Side-chain swaps in a nanobody against a Deinococcus peptidase-domain protein

The target is a Deinococcus protein containing a peptidase S24/S26A/S26B/S26C domain, and the binder is a nanobody (VHH) of 118 residues.

Target sequence, possibly one domain of the protein: MRINPIVEKLKSGQEVTFKPRGNSMVPLIYSGQEVTLEPLTDQHVLKEKMIVYVQVAGNVYLHLISAIEGTRYQISNNRGRANGWVGRDRIYGVLKT

Starting nanobody: QVKLEESGGGLVQAGGSLRLSCAASGRTKDILVMGWFRQTPGKERELVAAIGWYGGATHYADSVKGRFTISRDNAKSTVYLQMNSLKPEDTAVYYCAAKVSLRHYGYWGPGTQVTVSS

Computed backbone of the complex, before any changes:
């Protein structure tokens, strides 16, 4: 499994700017659009429809929180496909708007 | 700027062990990933192992899994490669490398020779 430098930068407490690829978040995020992520902190209140940088079952996505059940968060793309459920410890950053 | 310097290379018999060290200096807070690469004459450098500077996740080439262990000591700005059960095919120049951006490894040490004899 390769080391993800975006995750490393978020874990260092720094914002990270990059251009994600793919169409699964259209029209919220277009392929090649520059986005900035802020590191997740204890001050963040995670809500449905927030876009997060998150690991689900070994893969990292920039996707939506589509449902919340207690301390568990469902992650989905913007085409209705769920990736799975995760705890807060798998969410590395939040899209800065 | 990051400067990297390897140490710990040498001659060892097959089945033996060596521990390589790579000391980083300069803007070490910018480091995101540290890696060990190796190269034999006439071949491209190959990634041997990598470690996330902050997250601590590790990655190994298949040829070294179970035999080599990468570790870090952030207080000393140093990364290590513990090489056990060495084989003659592990003979190479070993390079430490650092990734300070999202792209490729941008900083490299001068390399240290590891020679494993039969």
């Amino acid at each position: 499994m390769r080391i993800n430098p975006i995750v490393e930068k978020l874990k260092s407490g720094q914002e990270v700017t990059f251009k994600p690829r793919g169409n699964s978040m259209v029209p919220l995020i277009y392929s090649g659009q520059e986005v900035t992520l802020e590191p997740l902190t204890d001050q963040h209140v995670l809500k449905e429809k927030m876009i997060v940088y998150v690991q689900v079952a070994g893969n990292v996505y920039l996707h939506l929180i589509s449902a919340i059940e207690g301390t568990r968060y469902q992650i989905s793309n913007n085409r209705g496909r769920a990736n799975g459920w995760v705890g807060r410890d798998r969410i590395y950053g939040v899209l800065k708007t | 700027q990051v400067k990297l310097e390897e140490s710990g290379g040498g001659l060892v018999q097959a089945g033996g062990s060596l521990r390589l060290s790579c000391a980083a200096s300069g803007r070490t807070k910018d480091i995101l990933v540290m890696g060990w690469f190796r190269q034999t004459p006439g071949k491209e450098r190959e990634l041997v192992a990598a470690i996330g500077w902050y997250g601590g996740a590790t990655h190994y080439a298949d040829s070294v899994k179970g035999r080599f262990t990468i570790s870090r000591d952030n207080a000393k700005s140093t990364v290590y490669l513990q090489m056990n059960s060495l084989k003659p095919e592990d003979t190479a120049v070993y390079y430490c490398a650092a990734k300070v951006s999202l792209r490729h490894y941008g900083y490299w040490g001068p390399g240290t020779q590891v020679t494993v004899s039969s």

Residues are numbered sequentially along each chain, not by an antibody scheme. The nanobody sits against the target's N-terminal stretch and the short helix that follows. In CDR1, L32 rests on target E8 and K9, and V33 on target I3. In CDR2, the backbones of W53, Y54 and G55 hydrogen-bond to target E8, while Y54 also lies against target K11 and S12. H59, in the same loop, covers target M1 and I3 and hydrogen-bonds to the M1 backbone. From CDR3, L102 reaches target P5, I6 and V16.

All structures and outcomes here come from computation, with nothing measured in an assay. Every swap is in the nanobody, and each design is compared with the baseline, the best design up to that point.

1. G55 meets target E8 only through a backbone hydrogen bond. Weaker or stronger in the model: the binder with G55T? Prediction: Stronger. T55 keeps that bond, adds another to E8 and packs against it. Threonine's hydroxyl suits a carboxylate partner, which probably explains the gain. G55T enters the baseline.

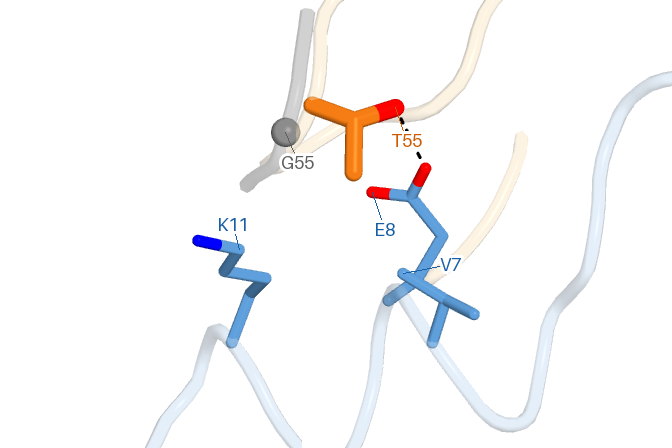
G55T beside target V7, E8 and K11, with the old side chain gray, the new one orange and target residues blue. Dashes in these pictures mark polar contacts in a single prediction; the description keeps to bonds found in a majority of the models.

2. Y54 and T55 both hydrogen-bond to and pack against target E8, and Y54 also touches target K11 and S12. Statement: Y54I+T55F would impair predicted recognition of the target. True? Prediction: True, recognition would be severely impaired. No reliable bound arrangement emerges. Two hydroxyl-bearing residues become purely hydrophobic beside a charged patch, a plausible mismatch, though neither swap can be singled out.

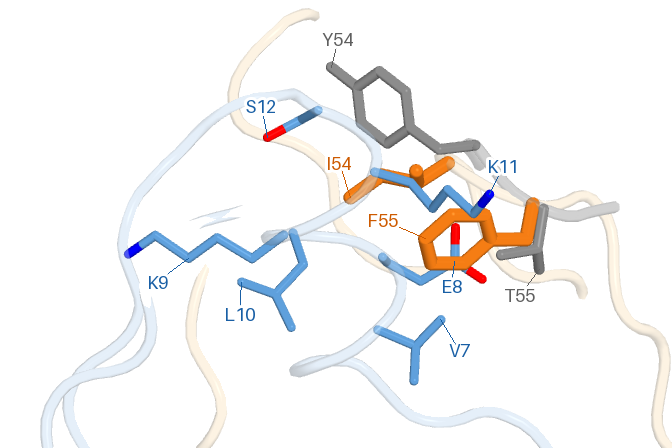
Y54I+T55F laid onto the earlier design's pose, near target E8, K11 and S12.

3. Y54 spans target E8, K11 and S12. True or false: with Y54L, the binder is no longer expected to bind as well as the baseline. Prediction: True, it binds less well. L54 retains the backbone bond to E8 but packs only on S12, and a new contact between binder A57 and target I3 does not compensate. Leucine seems to cover less of the helix than tyrosine's ring does.

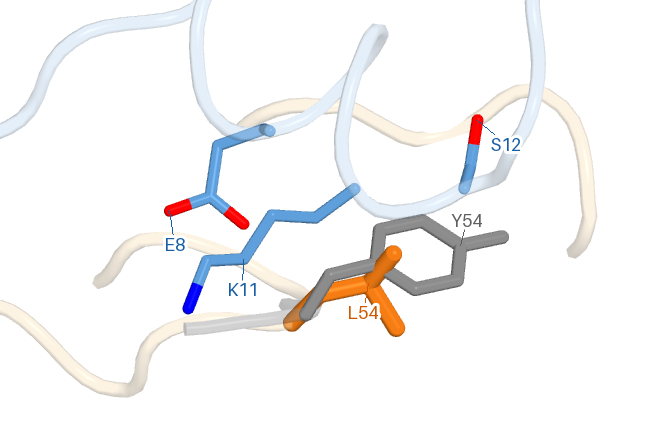
Y54L with target E8, K11 and S12.

4. L32 lies against target E8 and K9. Will L32D let the modelled binder engage the target more strongly? Prediction: No, far less strongly. The model cannot place the binder with confidence. Although K9 is positive, aspartate probably brings an unwelcome negative charge close to E8 while giving up leucine's nonpolar packing.

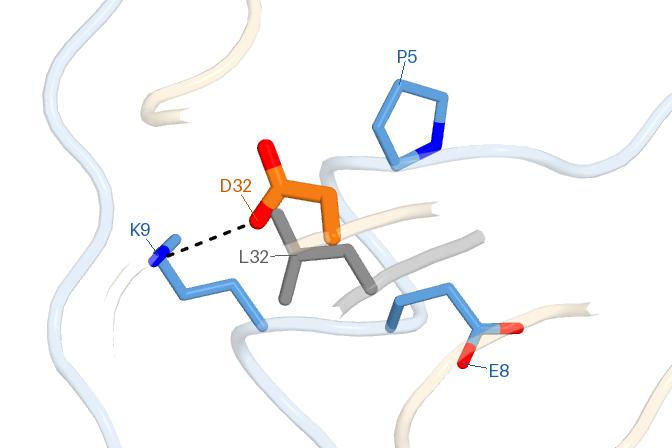
L32D with target P5, E8 and K9.

5. S101, in CDR3, only grazes target P5. S101N: keep or toss, going by predicted binding? Prediction: Either. Binding is essentially unaffected. N101 is just as peripheral, so exchanging one small polar residue for another likely matters little here. The baseline retains S101.

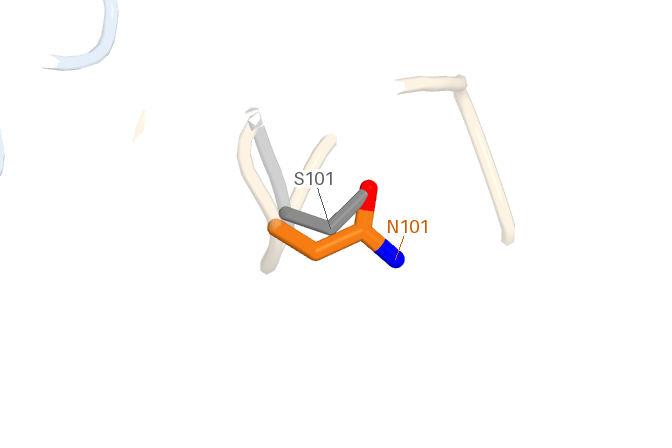
S101N, with no target residue close enough to be drawn.

6. L32 rests on target E8 and K9, and Y54 on target E8, K11 and S12. Weaker or stronger in the model: the binder with L32Y+Y54L? Prediction: Much weaker. The complex has no dependable pose. Y54L alone cost less in design 3, so L32Y appears to add damage, perhaps because its ring is too bulky for leucine's place against the helix.

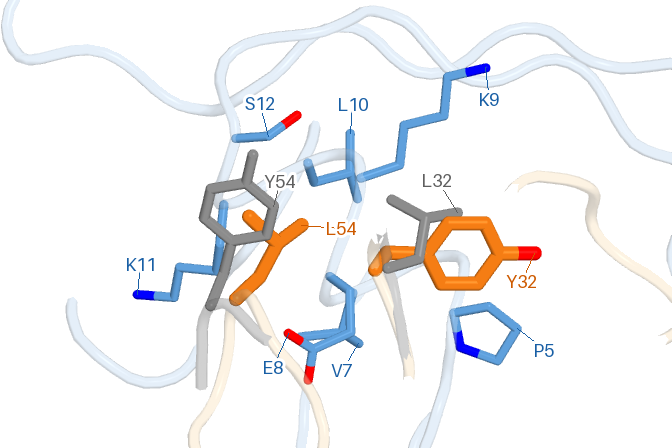
L32Y+Y54L laid onto the earlier design's pose, near target E8, K9, K11 and S12.

7. V33 touches target I3, and H59 covers target M1 and I3. Statement: V33I+H59G would impair predicted recognition of the target. True? Prediction: Not true; recognition would improve. I33 now reaches target P5 as well as I3, while G59 hardly meets M1 or I3. Isoleucine's extra carbon may fill a hydrophobic gap, and losing histidine may ease crowding, but their contributions cannot be separated. Both swaps join G55T in the baseline.

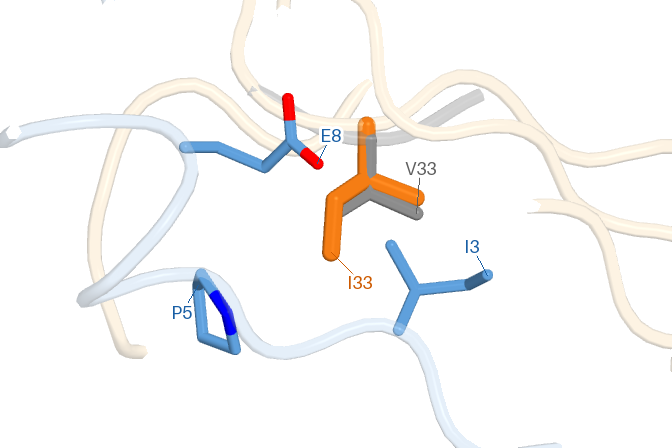
V33I with target I3, P5 and E8.

8. T55 packs on target E8 and hydrogen-bonds to it, while T58 only brushes target I3. True or false: with T55R+T58K, the binder is no longer expected to bind as well as the baseline. Prediction: True, it binds far less well. R55 keeps the backbone bond to E8 but loses the other bond and the packing, hydrogen-bonding instead to the target's Q55. K58 stays on the fringe of target M1 and I3. Arginine may be too long to hold E8 as threonine does, though T58K could share the blame.

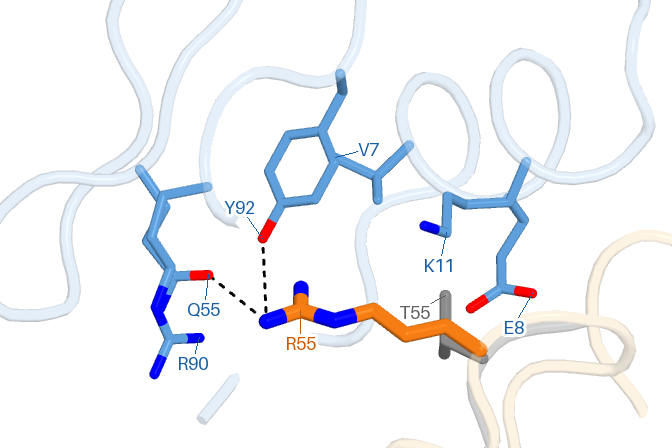
T55R with target E8, K11, Q55, R90 and Y92.

9. I51, in CDR2, has only marginal contact with target I3. Will I51K let the modelled binder engage the target more strongly? Prediction: No, about as strongly. K51 is equally marginal, which suggests that this side chain contributes little to the interface. I51 stays in the baseline.

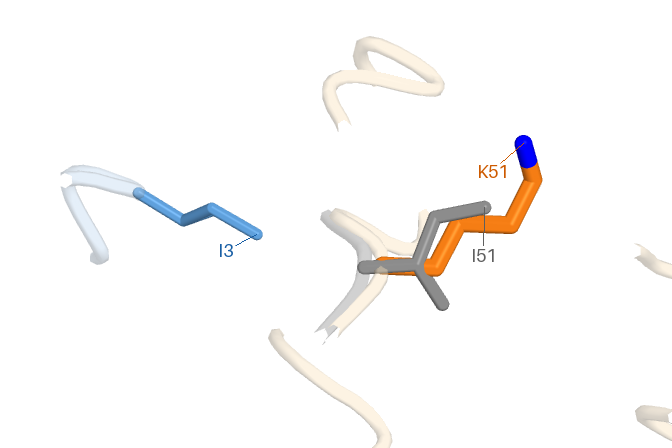
I51K with target I3.

10. In the present baseline, Y54 lies on target K11 and S12 and bonds to target E8 through its backbone, while A57 skims target I3. Y54H+A57P: keep or toss, going by predicted binding? Prediction: Toss; binding worsens. H54 keeps the backbone bond and packs on E8 and S12 but leaves K11, and P57 settles against I3. The smaller ring may fit the helix less well, or proline may strain the loop.

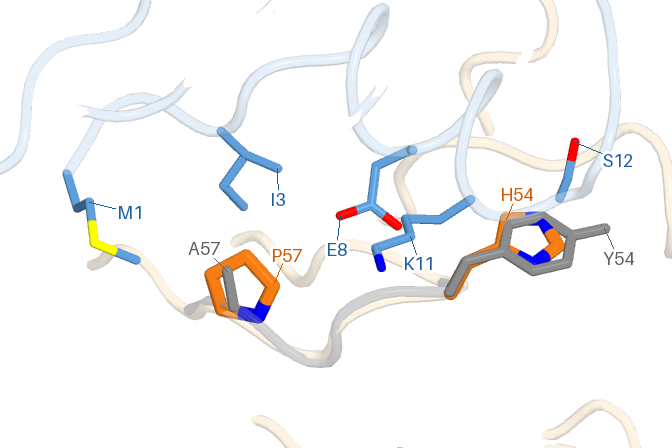
Y54H+A57P with target M1, I3, E8, K11 and S12.

11. Y54 covers target K11 and S12, and S101 sits at the edge of target P5. Weaker or stronger in the model: the binder with Y54H+S101T? Prediction: Weaker. H54 keeps the backbone bond to target E8 and touches E8, K11 and S12, while T101 remains peripheral. The contacts do not explain the decline. Y54H is the likelier cause, since it also appears in design 10 and position 101 tolerated asparagine, but it is never tested alone.

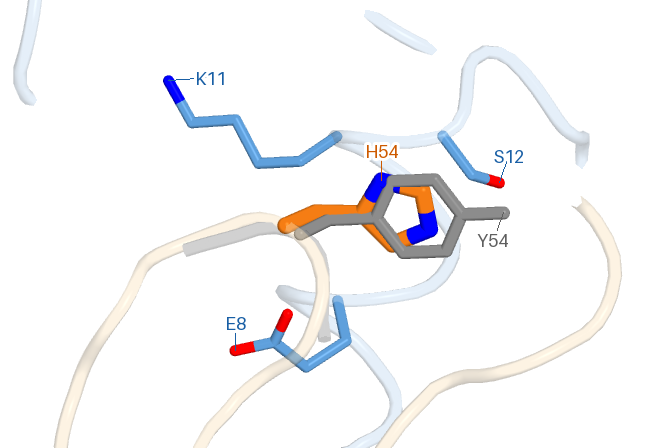
Y54H with target E8, K11 and S12.

12. G52, in CDR2, makes only faint contact with target I3 and E8. Statement: G52H would impair predicted recognition of the target. True? Prediction: True, recognition would be badly impaired. The binder's placement becomes uncertain. G52 directly precedes the three residues whose backbones hold E8, and a side chain here may crowd the target or distort that turn.

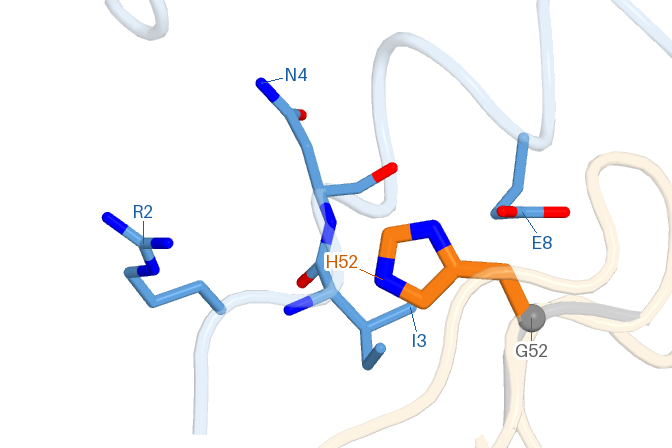
G52H laid onto the earlier design's pose, near target R2, I3, N4 and E8.

13. L32 contacts target E8 and K9, and L102 contacts target P5, I6 and V16. True or false: with L32G+L102Y, the binder is no longer expected to bind as well as the baseline. Prediction: True, it binds much less well. G32 scarcely reaches E8, and Y102 keeps P5 but trades I6 and V16 for target F18. Binder K29 gains a backbone hydrogen bond to target Q14, which is not enough. Disrupted leucine packing at either site, or both, is the likely cause.

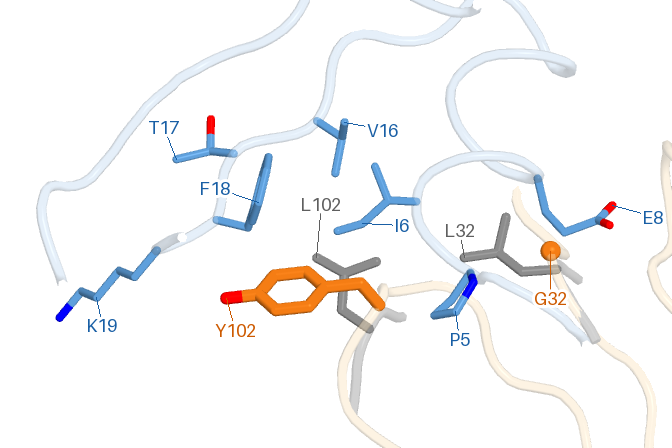
L32G+L102Y with target P5, I6, E8, V16 and F18.

14. I33 sits on target I3 and P5, and Y54 on target K11 and S12, with its backbone bonded to target E8. Will I33T+Y54G let the modelled binder engage the target more strongly? Prediction: No, far less strongly. No trustworthy pose is found. Threonine brings a hydroxyl to a hydrophobic patch and glycine removes the ring from the helix, so either could be responsible.

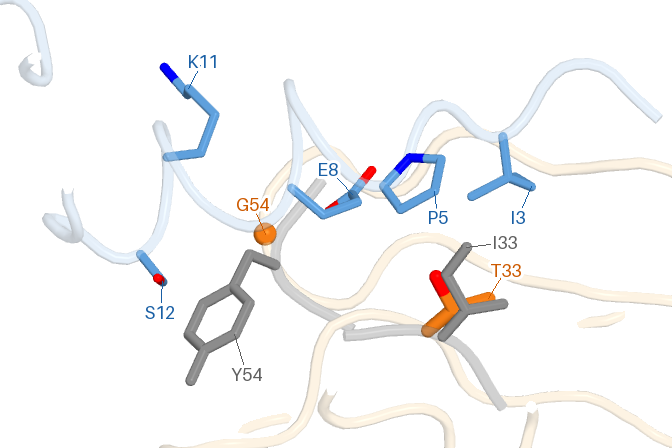
I33T+Y54G with target I3, P5, E8, K11 and S12.

15. G59 makes little contact with target M1 and I3. G59P: keep or toss, going by predicted binding? Prediction: Toss; binding worsens sharply. P59 actually packs on both residues, so lost contact is not the explanation. Histidine touched them too in the earlier baselines. Proline's rigid ring and missing backbone NH may disturb the strand leading out of CDR2.

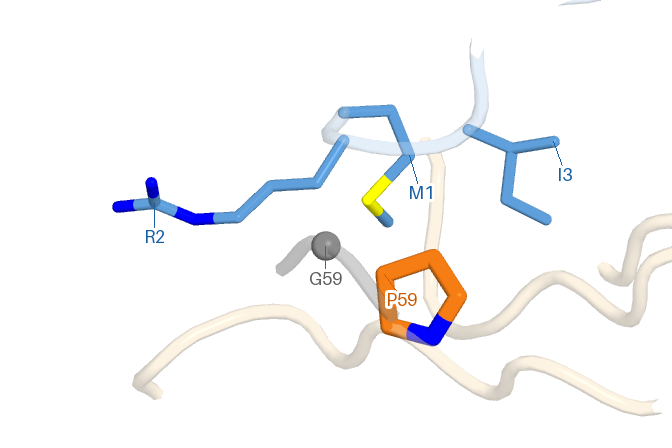
G59P with target M1, R2 and I3.

16. I33 touches target I3 and P5, and L102 touches target P5, I6 and V16. Weaker or stronger in the model: the binder with I33K+L102G? Prediction: Much weaker. The model settles on no convincing complex. One swap puts a charge against nonpolar residues and the other strips away a side chain, so together they probably dismantle the hydrophobic contact around P5.

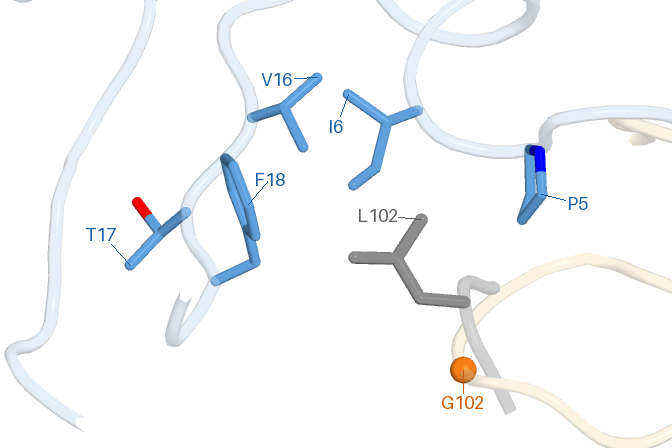
L102G laid onto the earlier design's pose, near target P5, I6, V16 and F18.

17. Y54 bonds to target E8 through its backbone and packs against target K11 and S12. Statement: Y54G would impair predicted recognition of the target. True? Prediction: True, recognition would be greatly impaired. G54 retains only the backbone bond. The tyrosine side chain therefore seems important in its own right, and its loss could account for much of the drop in design 14.

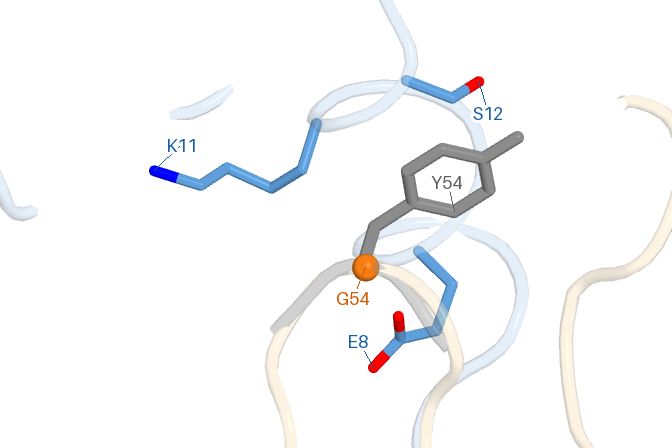
Y54G with target E8, K11 and S12.

18. L32 leans on target E8 and K9. True or false: with L32V, the binder is no longer expected to bind as well as the baseline. Prediction: True, it binds less well. V32 touches the same two residues, so the contacts alone do not account for the loss. The shorter side chain may lie less snugly along their aliphatic portions, though staying nonpolar costs less than aspartate did.

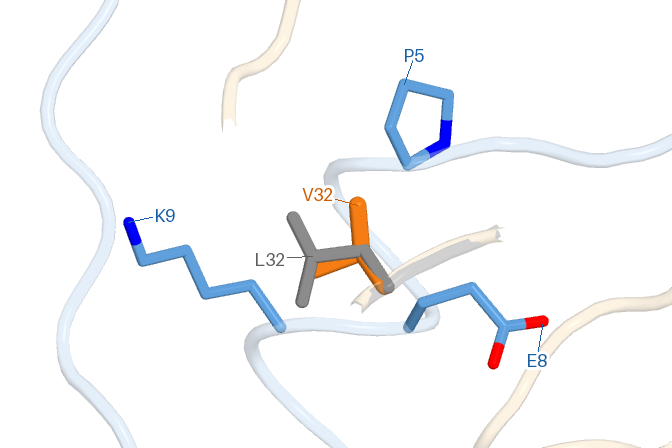
L32V with target P5, E8 and K9.

19. G52 lies just within reach of target I3 and E8. Will G52L let the modelled binder engage the target more strongly? Prediction: No, far less strongly. The binding pose is again unresolved. Nonpolar leucine fares as poorly as histidine, which points to lack of room, or a need for glycine's backbone freedom, more than to polarity.

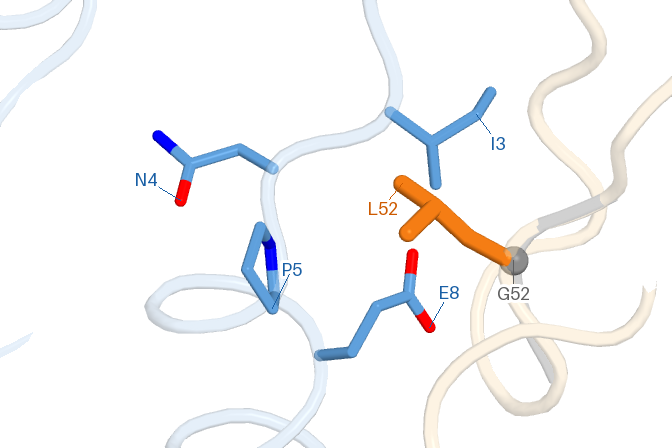
G52L laid onto the earlier design's pose, near target I3, N4, P5 and E8.

The best design overall is design 7, which carries V33I+G55T+H59G. It is predicted to bind far better than the starting nanobody, and its interface is modelled with confidence.

Final nanobody: QVKLEESGGGLVQAGGSLRLSCAASGRTKDILIMGWFRQTPGKERELVAAIGWYTGATGYADSVKGRFTISRDNAKSTVYLQMNSLKPEDTAVYYCAAKVSLRHYGYWGPGTQVTVSS

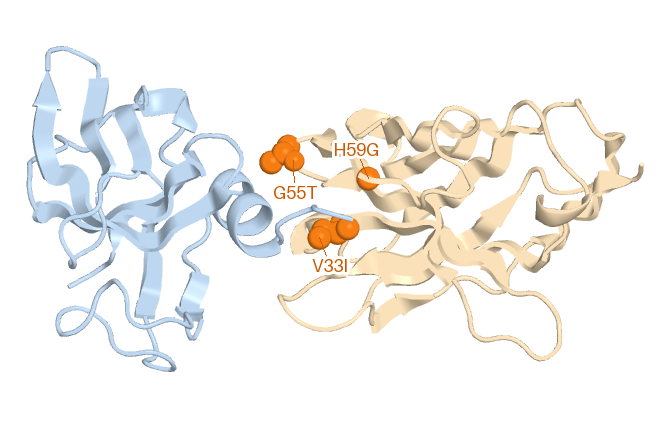
The whole final complex, with the target pale blue, the binder pale orange and side chains that differ from the start as orange spheres.

The predictions favor a binder that surrounds target E8. The backbones of binder residues 53 to 55 hydrogen-bond to it, and threonine at 55 adds a further bond and close packing. On the same helix, tyrosine is preferred at binder position 54, over target K11 and S12, and leucine at 32, against target E8 and K9.

The target's nonpolar patch appears to want aliphatic side chains: binder I33 on target I3 and P5, and binder L102 on target P5, I6 and V16, with framework L47 resting on target M1. The evidence for positions 33 and 102 comes only from paired swaps, as does the preference for glycine at 59. Binder positions 51 and 101 tolerate the single swaps tried, without benefit.

The predictions argue against bulk at binder position 52, proline at 59, a negative or shorter side chain at 32 and a smaller one at 54. Less certainly, they also disfavor large residues at 32, 55 and 102, glycine at 102, and polar or charged residues at 33.